# Side-chain changes in a minibinder designed against EspC

The target was the excreted virulence factor EspC (Type VII ESX diderm) from Nocardioides, or possibly one domain of it.

Target sequence: MSSSMQGMDTEHARETSARMDSHASQASGVCSGLYARLGATNWVGPDMDRMMEDMASSFVPESTNAAETLRDQARVLAAHADRQDAASA

Starting binder sequence: SEEEAKEKIEALEEEVDNGPDIKKLEKLIKLVKALSPSIIAKILRLLKKFLKRYARKISSPKNKKLLLELADEYDEIADEIEDIADELDDDD

Modelled complex:
Amino acid sequence: MSSSMQGMDTEHARETSARMDSHASQASGVCSGLYARLGATNWVGPDMDRMMEDMASSFVPESTNAAETLRDQARVLAAHADRQDAASA
Amino acid sequence: SEEEAKEKIEALEEEVDNGPDIKKLEKLIKLVKALSPSIIAKILRLLKKFLKRYARKISSPKNKKLLLELADEYDEIADEIEDIADELDDDD
């Protein structure tokens, strides 16, 4: 839990959580779409082979990890907002 | 620490155009214990730079345009996440 969350109201925290989740889905979608479209081309050559290898071994996994991490941060923020509302009720 | 992670990411960012492989980024991410939104935005900007590096080597105009458009999308996402990171850091 970040100490900065205590200075943010719960409505704003939930809106921020939704933006984080949307951006994570967008980044993951861009990553998957790029890989699929490049794999569907009929262009061959050593530059293409190297690019596809680098994408499969590093770009795709790191994009996925960043998106998953951002989504986890969104869940943490929303859970803190929920607990704050429950304590106030 | 987060400051050490930021310094290493910034150093890797400067090396990307001259040839460090993307696998250095994977190792760096594993060393960072707390991936804040600010660090995630920097990671997305590094991934954008890798897309642009690949685009420079692609002779097909269609494939080059595809890579550059996706790099722009990553840069836009990173900008929005950095705005979120600034909101979360405003706790003075």

All structures and outcomes described here were computed, and none came from a binding experiment.

## Round 1: Glu80 to Ile

Changing Glu80 to Ile in the binder's fourth helix was expected to reduce affinity. Neither version could be placed reliably on the target, so no contacts explained the result. The starting design remained the template, the best design so far and the basis for the next round.

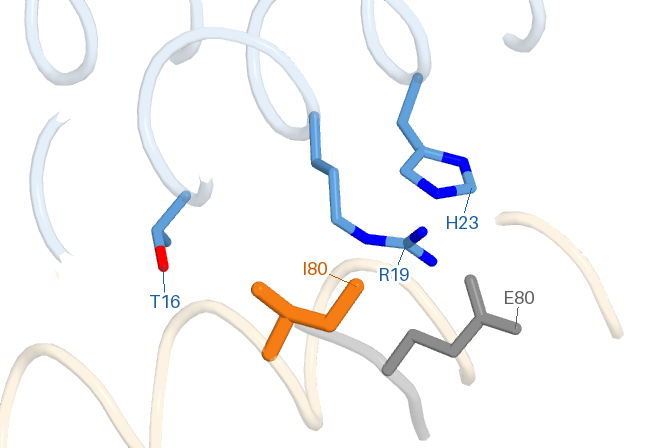
Binder Glu80 to Ile, with the old side chain gray, the new one orange, and target Thr16, Arg19 and His23 blue. In every panel, a dashed line is a polar contact in that particular model; some don't hold up in repeat predictions, and the text doesn't count them.

## Round 2: Leu66 to Ile and Asp91 to Ala

With Leu66 changed to Ile and Asp91 to Ala, both in helix 4, predicted affinity rose. The binder now had a defined placement, with Ile66 against target Arg37 and Leu38, and Ala91 grazing target Ser4, Gln6 and Gly7. Either the altered branching or the lost charge could have helped, and both changes entered the template.

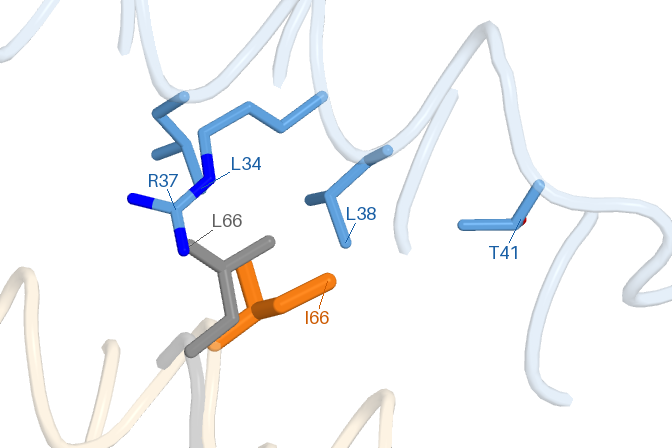
Binder Leu66 to Ile, with target Leu34, Arg37, Leu38 and Thr41.

## Round 3: Lys57 to Tyr and Ala91 to Gln

The pairing of Lys57 to Tyr with Ala91 to Gln came out far behind in the prediction. In the template, Lys57 of helix 3 only brushed target Asp47, and Ala91 lightly met the target's N-terminal segment. The variant had no reliable placement, a loss that such marginal contacts did not readily explain.

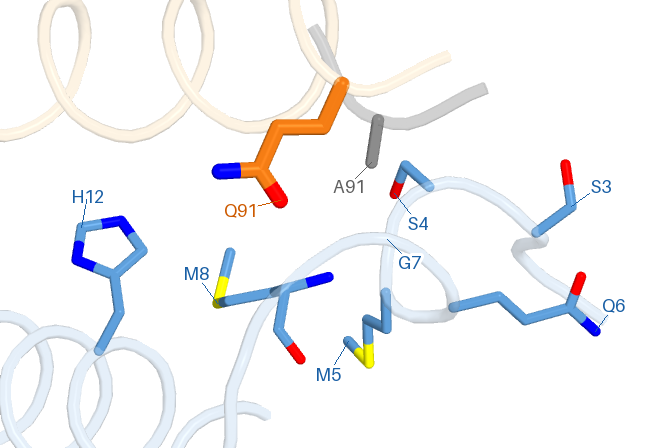
Binder Ala91 to Gln, with target Ser3 through Met8 and His12.

## Round 4: Tyr74 to Met and Glu80 to Ala

Changing Tyr74 to Met and Glu80 to Ala was expected to reduce affinity sharply. On helix 4, Tyr74 had rested against target Val30 and Phe59 and hydrogen-bonded to target Ser63, while Glu80 lay against target His23. Methionine lacks the ring and hydroxyl, and alanine has little reach, so either change might explain why no dependable complex emerged.

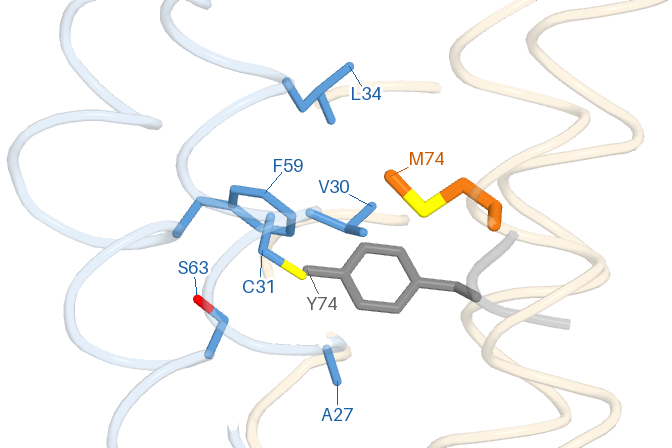
Binder Tyr74 to Met, with target residues including Val30, Phe59 and Ser63.

## Round 5: Asn63 to Trp, Tyr74 to Phe and Leu88 to Thr

Predicted affinity fell steeply when Asn63 was changed to Trp, Tyr74 to Phe and Leu88 to Thr. Near opposite ends of helix 4, Asn63 had contacted target Trp43 and Leu88 target Met8. The variant, whose placement was uncertain, added bulk at 63, shortened the side chain at 88 and lacked the hydroxyl that bonded to target Ser63. These effects could not be separated.

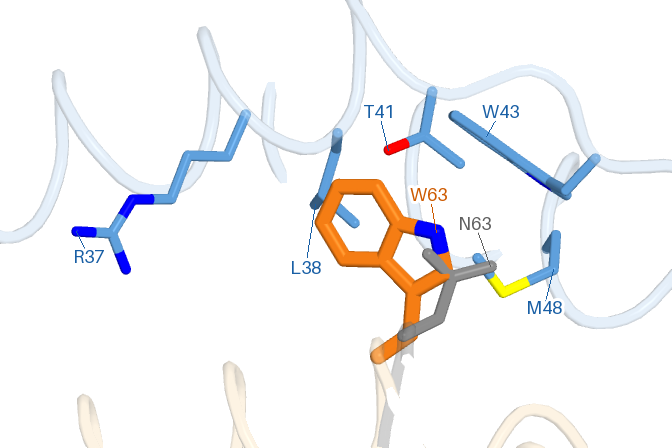
Binder Asn63 to Trp, with target residues including Leu38, Thr41 and Trp43.

## Round 6: Ile40 to Leu

The variant changing Ile40 to Leu was expected to be a weaker binder. Ile40, in helix 3, had sat against target Thr69 and Leu70, whereas the leucine version could not be positioned with confidence. Since the two side chains are similarly large and hydrophobic, shape was the likely difference.

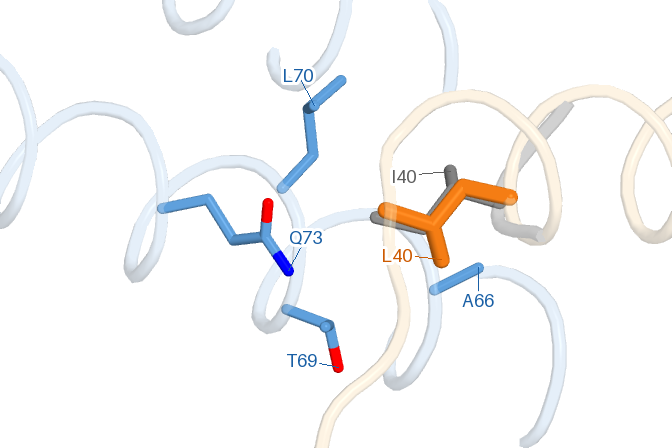
Binder Ile40 to Leu, with target Ala66, Thr69, Leu70 and Gln73.

## Round 7: Tyr74 to Asp, Asp83 to Glu and Ile84 to Leu

The modelled interface deteriorated greatly on changing Tyr74 to Asp, Asp83 to Glu and Ile84 to Leu. Ile84 had lain against target Arg19 and Met20, with Asp83 just reaching that arginine, but the variant gave no trustworthy arrangement. A carboxylate at 74 would be poorly suited to target Val30 and Phe59, although this round did not isolate it.

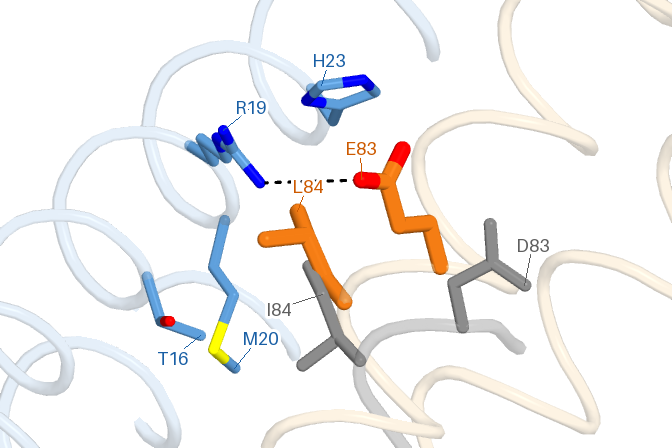
Binder Ile84 to Leu and Asp83 to Glu, with target Thr16, Arg19, Met20 and His23.

## Round 8: Asn63 to Ala

Changing Asn63 to Ala was expected to enhance affinity. Alanine kept the contact with target Trp43, and binder Ser60 now met that residue too. Binder Tyr54 also reached target Met55, and binder Pro37 target Gln73. A small nonpolar side chain may have let the surfaces settle closer around the tryptophan, and alanine also favors helices. Ala63 was carried forward.

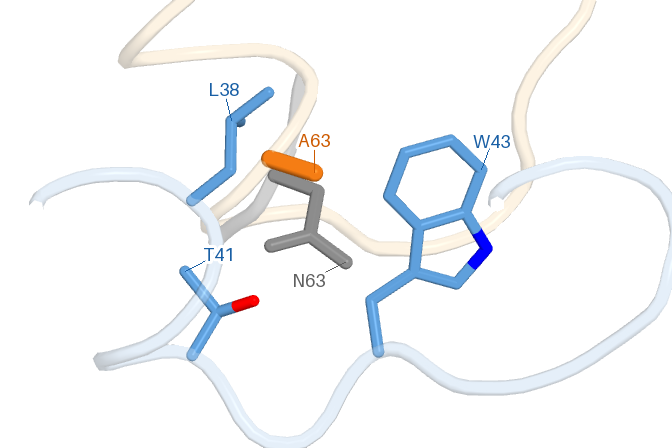
Binder Asn63 to Ala, with target Leu38, Thr41 and Trp43.

## Round 9: Ala63 to Asp

When Ala63 was changed to Asp, predicted affinity fell. Aspartate lost contact with target Trp43 and only skimmed target Thr41. Binder Ser60, Lys62 and Ile66 also parted from target Trp43, Thr41 and Leu38, respectively. A charge beside this largely nonpolar patch appeared to loosen the whole neighborhood, and the template kept Ala63.

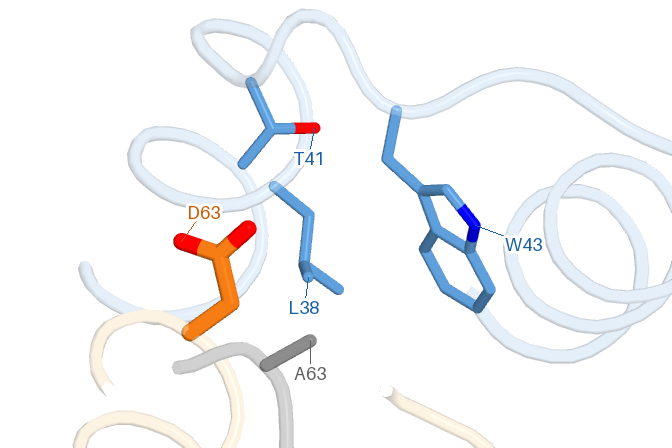
Binder Ala63 to Asp, with target Leu38, Thr41 and Trp43.

## Round 10: Glu73 to Tyr and Ile84 to Gln

A design combining Glu73 to Tyr and Ile84 to Gln was expected to be a much weaker binder. On helix 4, Glu73 had leaned on target Val30, and Ile84 on target Arg19 and Met20. The variant lacked a credible placement, perhaps through crowding by the new ring or through a polar amide replacing hydrophobic packing.

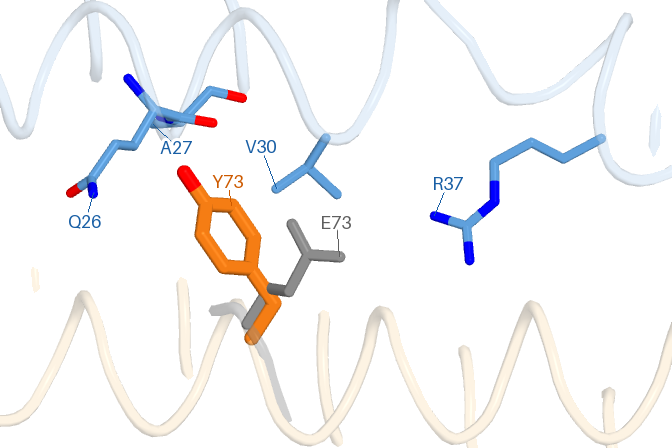
Binder Glu73 to Tyr, with the variant overlaid on the template's pose and target Gln26, Ala27, Val30 and Arg37 drawn.

## Round 11: Asp83 to Glu

Changing Asp83 to Glu alone left predicted affinity about the same. Both acids made only glancing contact with target Arg19, so the template kept Asp83. This suggested that the loss in round 7 owed more to the changes at 74 or 84.

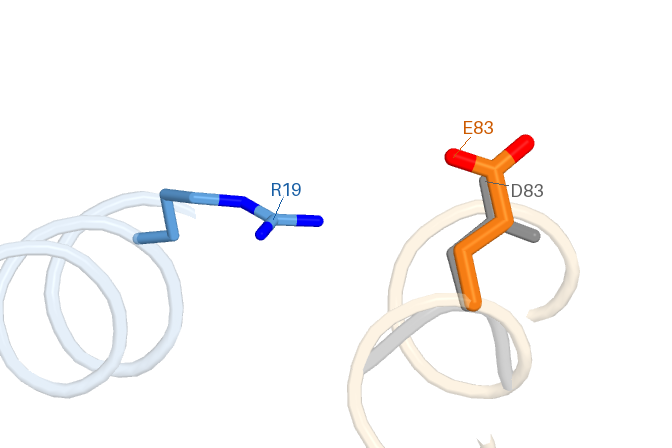
Binder Asp83 to Glu, with target Arg19.

## Round 12: Leu88 to Arg

The change of Leu88 to Arg came out far behind in the prediction. Leucine had nestled against target Met8 and Leu77 and formed a backbone hydrogen bond with target Ser4. With arginine, the binder could no longer be placed reliably, probably because a long, charged side chain was a poor match for those hydrophobic partners.

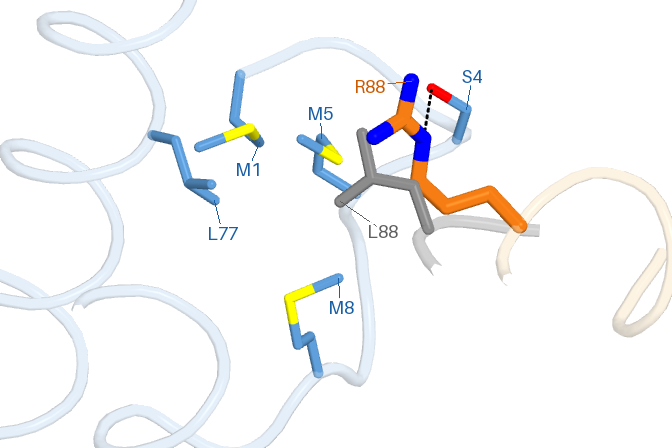
Binder Leu88 to Arg, with target Met1, Ser4, Met5, Met8 and Leu77.

## Round 13: Ile22 to Val, Tyr54 to Leu and Ala63 to Glu

Together, Ile22 to Val, Tyr54 to Leu and Ala63 to Glu were expected to reduce affinity greatly. Ile22 in helix 2 had contacted target Ser58 and Phe59. Tyr54 in helix 3 had covered target Met51, Asp54 and Met55, donating a hydrogen bond to the aspartate that a leucine side chain cannot supply. An acid beside target Trp43 recalled round 9, but the variant's placement was unresolved and no single change could be blamed.

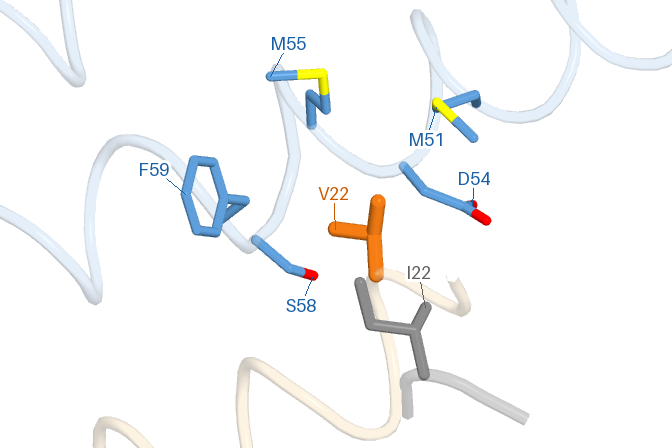
Binder Ile22 to Val, with target residues including Asp54, Ser58 and Phe59.

## Round 14: Tyr74 to His

With Tyr74 changed to His, the modelled interface deteriorated. Histidine still met target Phe59 but lost target Val30 and Ser63, including the hydrogen bond, and binder Ala63 separated from target Trp43. The smaller ring apparently could not span the site as tyrosine did, and Tyr74 stayed.

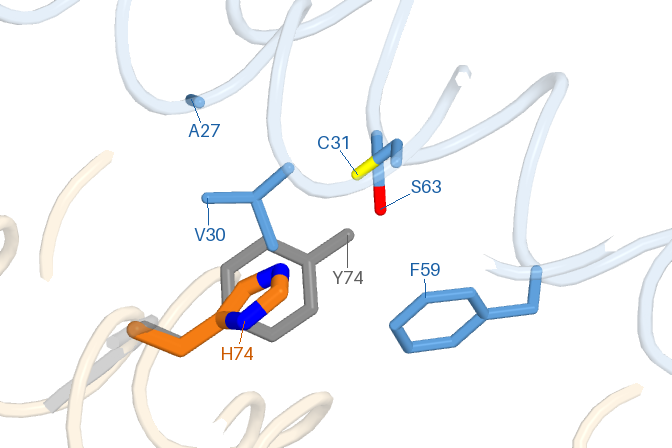
Binder Tyr74 to His, with target residues including Val30, Phe59 and Ser63.

## Round 15: Ile29 to Lys

Changing Ile29 to Lys in helix 2 gave a design expected to be a stronger binder. Both residues lay against target Glu62, but lysine offered a complementary charge, a plausible source of the gain. Binder Leu25 and Leu28 now reached target Phe59 and Glu62, respectively, and binder Glu26 hydrogen-bonded to target Ser58. Binder Pro37 lost target Gln73, and binder Tyr54 lost target Met55. Lys29 joined the template.

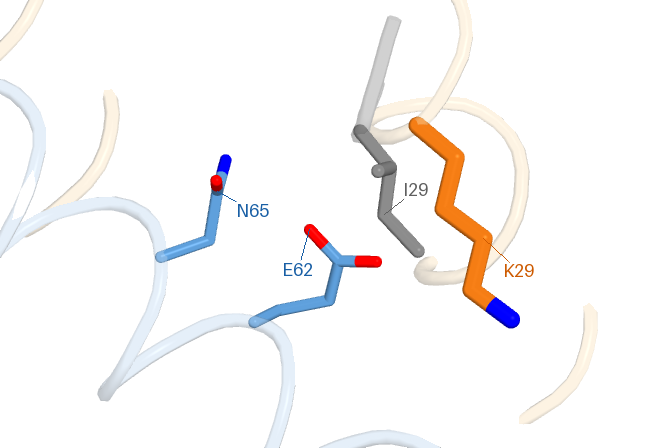
Binder Ile29 to Lys, with target Glu62 and Asn65.

## Round 16: Arg56 to Lys and Ser60 to Asn

The combination of Arg56 to Lys and Ser60 to Asn came out about level in the prediction. Neither residue at position 56, in helix 3, engaged the target consistently, and asparagine at loop position 60 met target Trp43 as serine had. Neither change was kept.

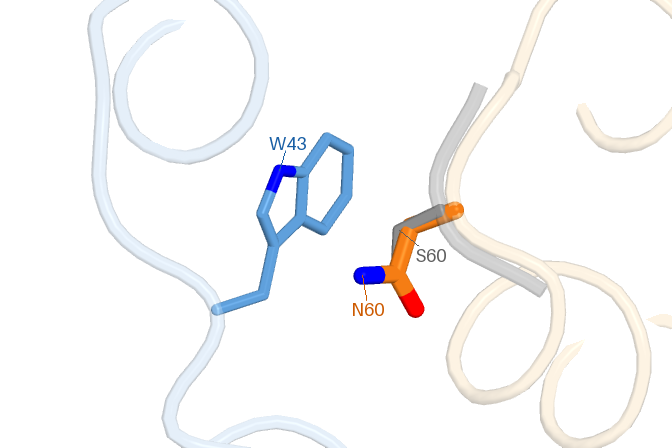
Binder Ser60 to Asn, with target Trp43.

## Round 17: Phe50 to Tyr

Predicted affinity fell on changing Phe50 to Tyr in helix 3. Phenylalanine had rested on target Phe59, whereas tyrosine made no lasting target contact, and binder Ile22 lost target Ser58. The added hydroxyl may have been hard to accommodate in nonpolar surroundings.

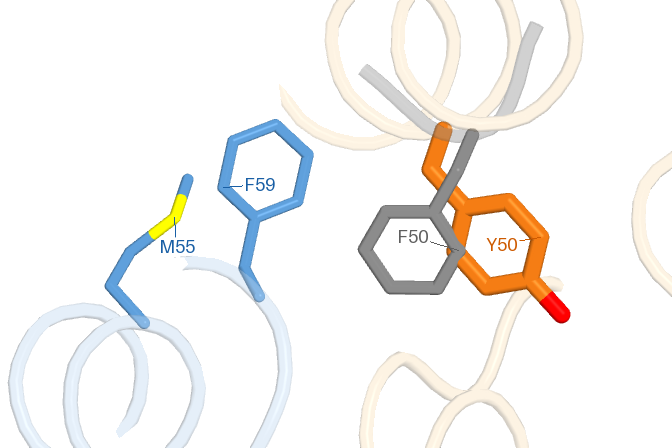
Binder Phe50 to Tyr, with target Met55 and Phe59.

## Round 18: Ile40 to Leu

Ile40 to Leu, now made in the template carrying Ala63 and Lys29, again came out behind in the prediction. Leucine retained target Thr69 and Leu70 and added target Ala66, while binder Glu26 lost its hydrogen bond to target Ser58. The local contacts did not explain the decline, and touching more of the target was no assurance of a better result.

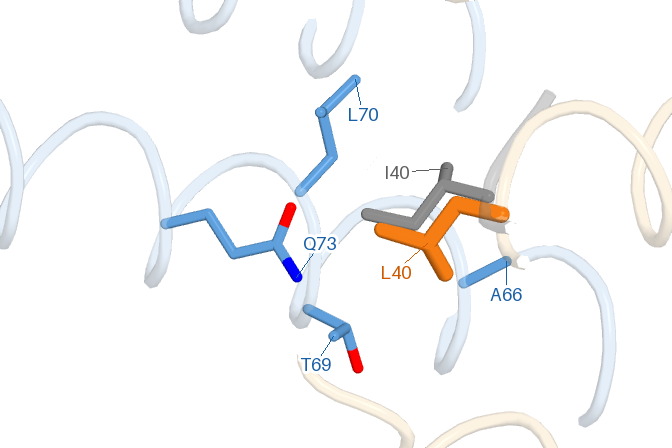
Binder Ile40 to Leu, with target Ala66, Thr69, Leu70 and Gln73.

## Round 19: Ile22 to Pro, Lys62 to Glu and Leu70 to Tyr

With Ile22 changed to Pro, Lys62 to Glu and Leu70 to Tyr, the modelled interface improved. On helix 4, Tyr70 kept leucine's contacts with target Val30 and Leu34 and extended to target Gly33 and Arg37, plausibly because glycine leaves room for a ring. Pro22 stayed against target Asp54, gave up target Phe59 and exchanged packing against target Ser58 for a backbone hydrogen bond. Glu62 met target Thr41 as lysine had.

Binder Leu51, Tyr54 and Ala63 gained contacts with target Leu34, Met55 and Met51, respectively, while binder Glu26 lost its bond to target Ser58. All three changes were kept, though none could be credited individually.

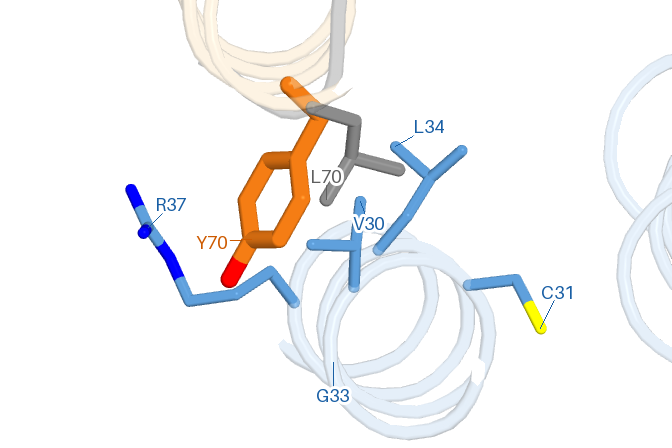
Binder Leu70 to Tyr, with target Val30, Cys31, Gly33, Leu34 and Arg37.

## The final design

The design from round 19 was the best overall and came out far ahead of the start in the prediction, with a confidently modelled interface. It carried Ile22 to Pro, Ile29 to Lys, Lys62 to Glu, Asn63 to Ala, Leu66 to Ile, Leu70 to Tyr and Asp91 to Ala.

Final binder sequence: SEEEAKEKIEALEEEVDNGPDPKKLEKLKKLVKALSPSIIAKILRLLKKFLKRYARKISSPEAKKILLEYADEYDEIADEIEDIADELDDAD

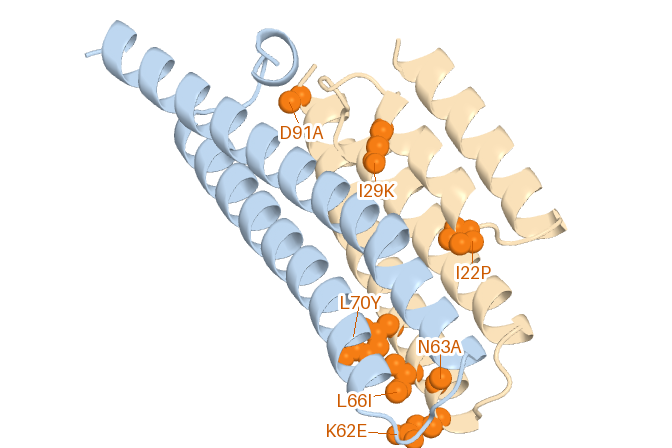
The whole final complex, with the target pale blue, the binder pale orange and side chains that differ from the start as orange spheres.

## What the predictions favored

The predictions favored hydrophobic and aromatic side chains over target Val30, Leu34, Met55 and Phe59, supplied by binder Leu25, Leu47, Phe50, Leu51, Tyr54, Tyr70 and Tyr74. Two of the tyrosines also formed hydrogen bonds, Tyr74 with target Ser63 and Tyr54 with target Asp54. Every variant replacing Tyr74 fell behind, although only histidine was tried alone.

Helix 4 extended this surface in both directions. The favored design placed a small Ala63 against target Trp43, Ile66 and Leu67 against target Leu38, Ile84 against target Met20, and Leu88 against target Met8. Complementary charges flanked the packing, with salt bridges from binder Lys29 to target Glu62, binder Glu69 to target Arg37, and binder Glu87 to target Arg19. Of these three binder positions, only 29 was varied.

Conservative changes at binder positions 56, 60 and 83 made little difference. The predictions argued against an acid at 63, arginine at 88, an added hydroxyl on Phe50, and leucine in place of the β-branched Ile40 that faced target Thr69 and Leu70.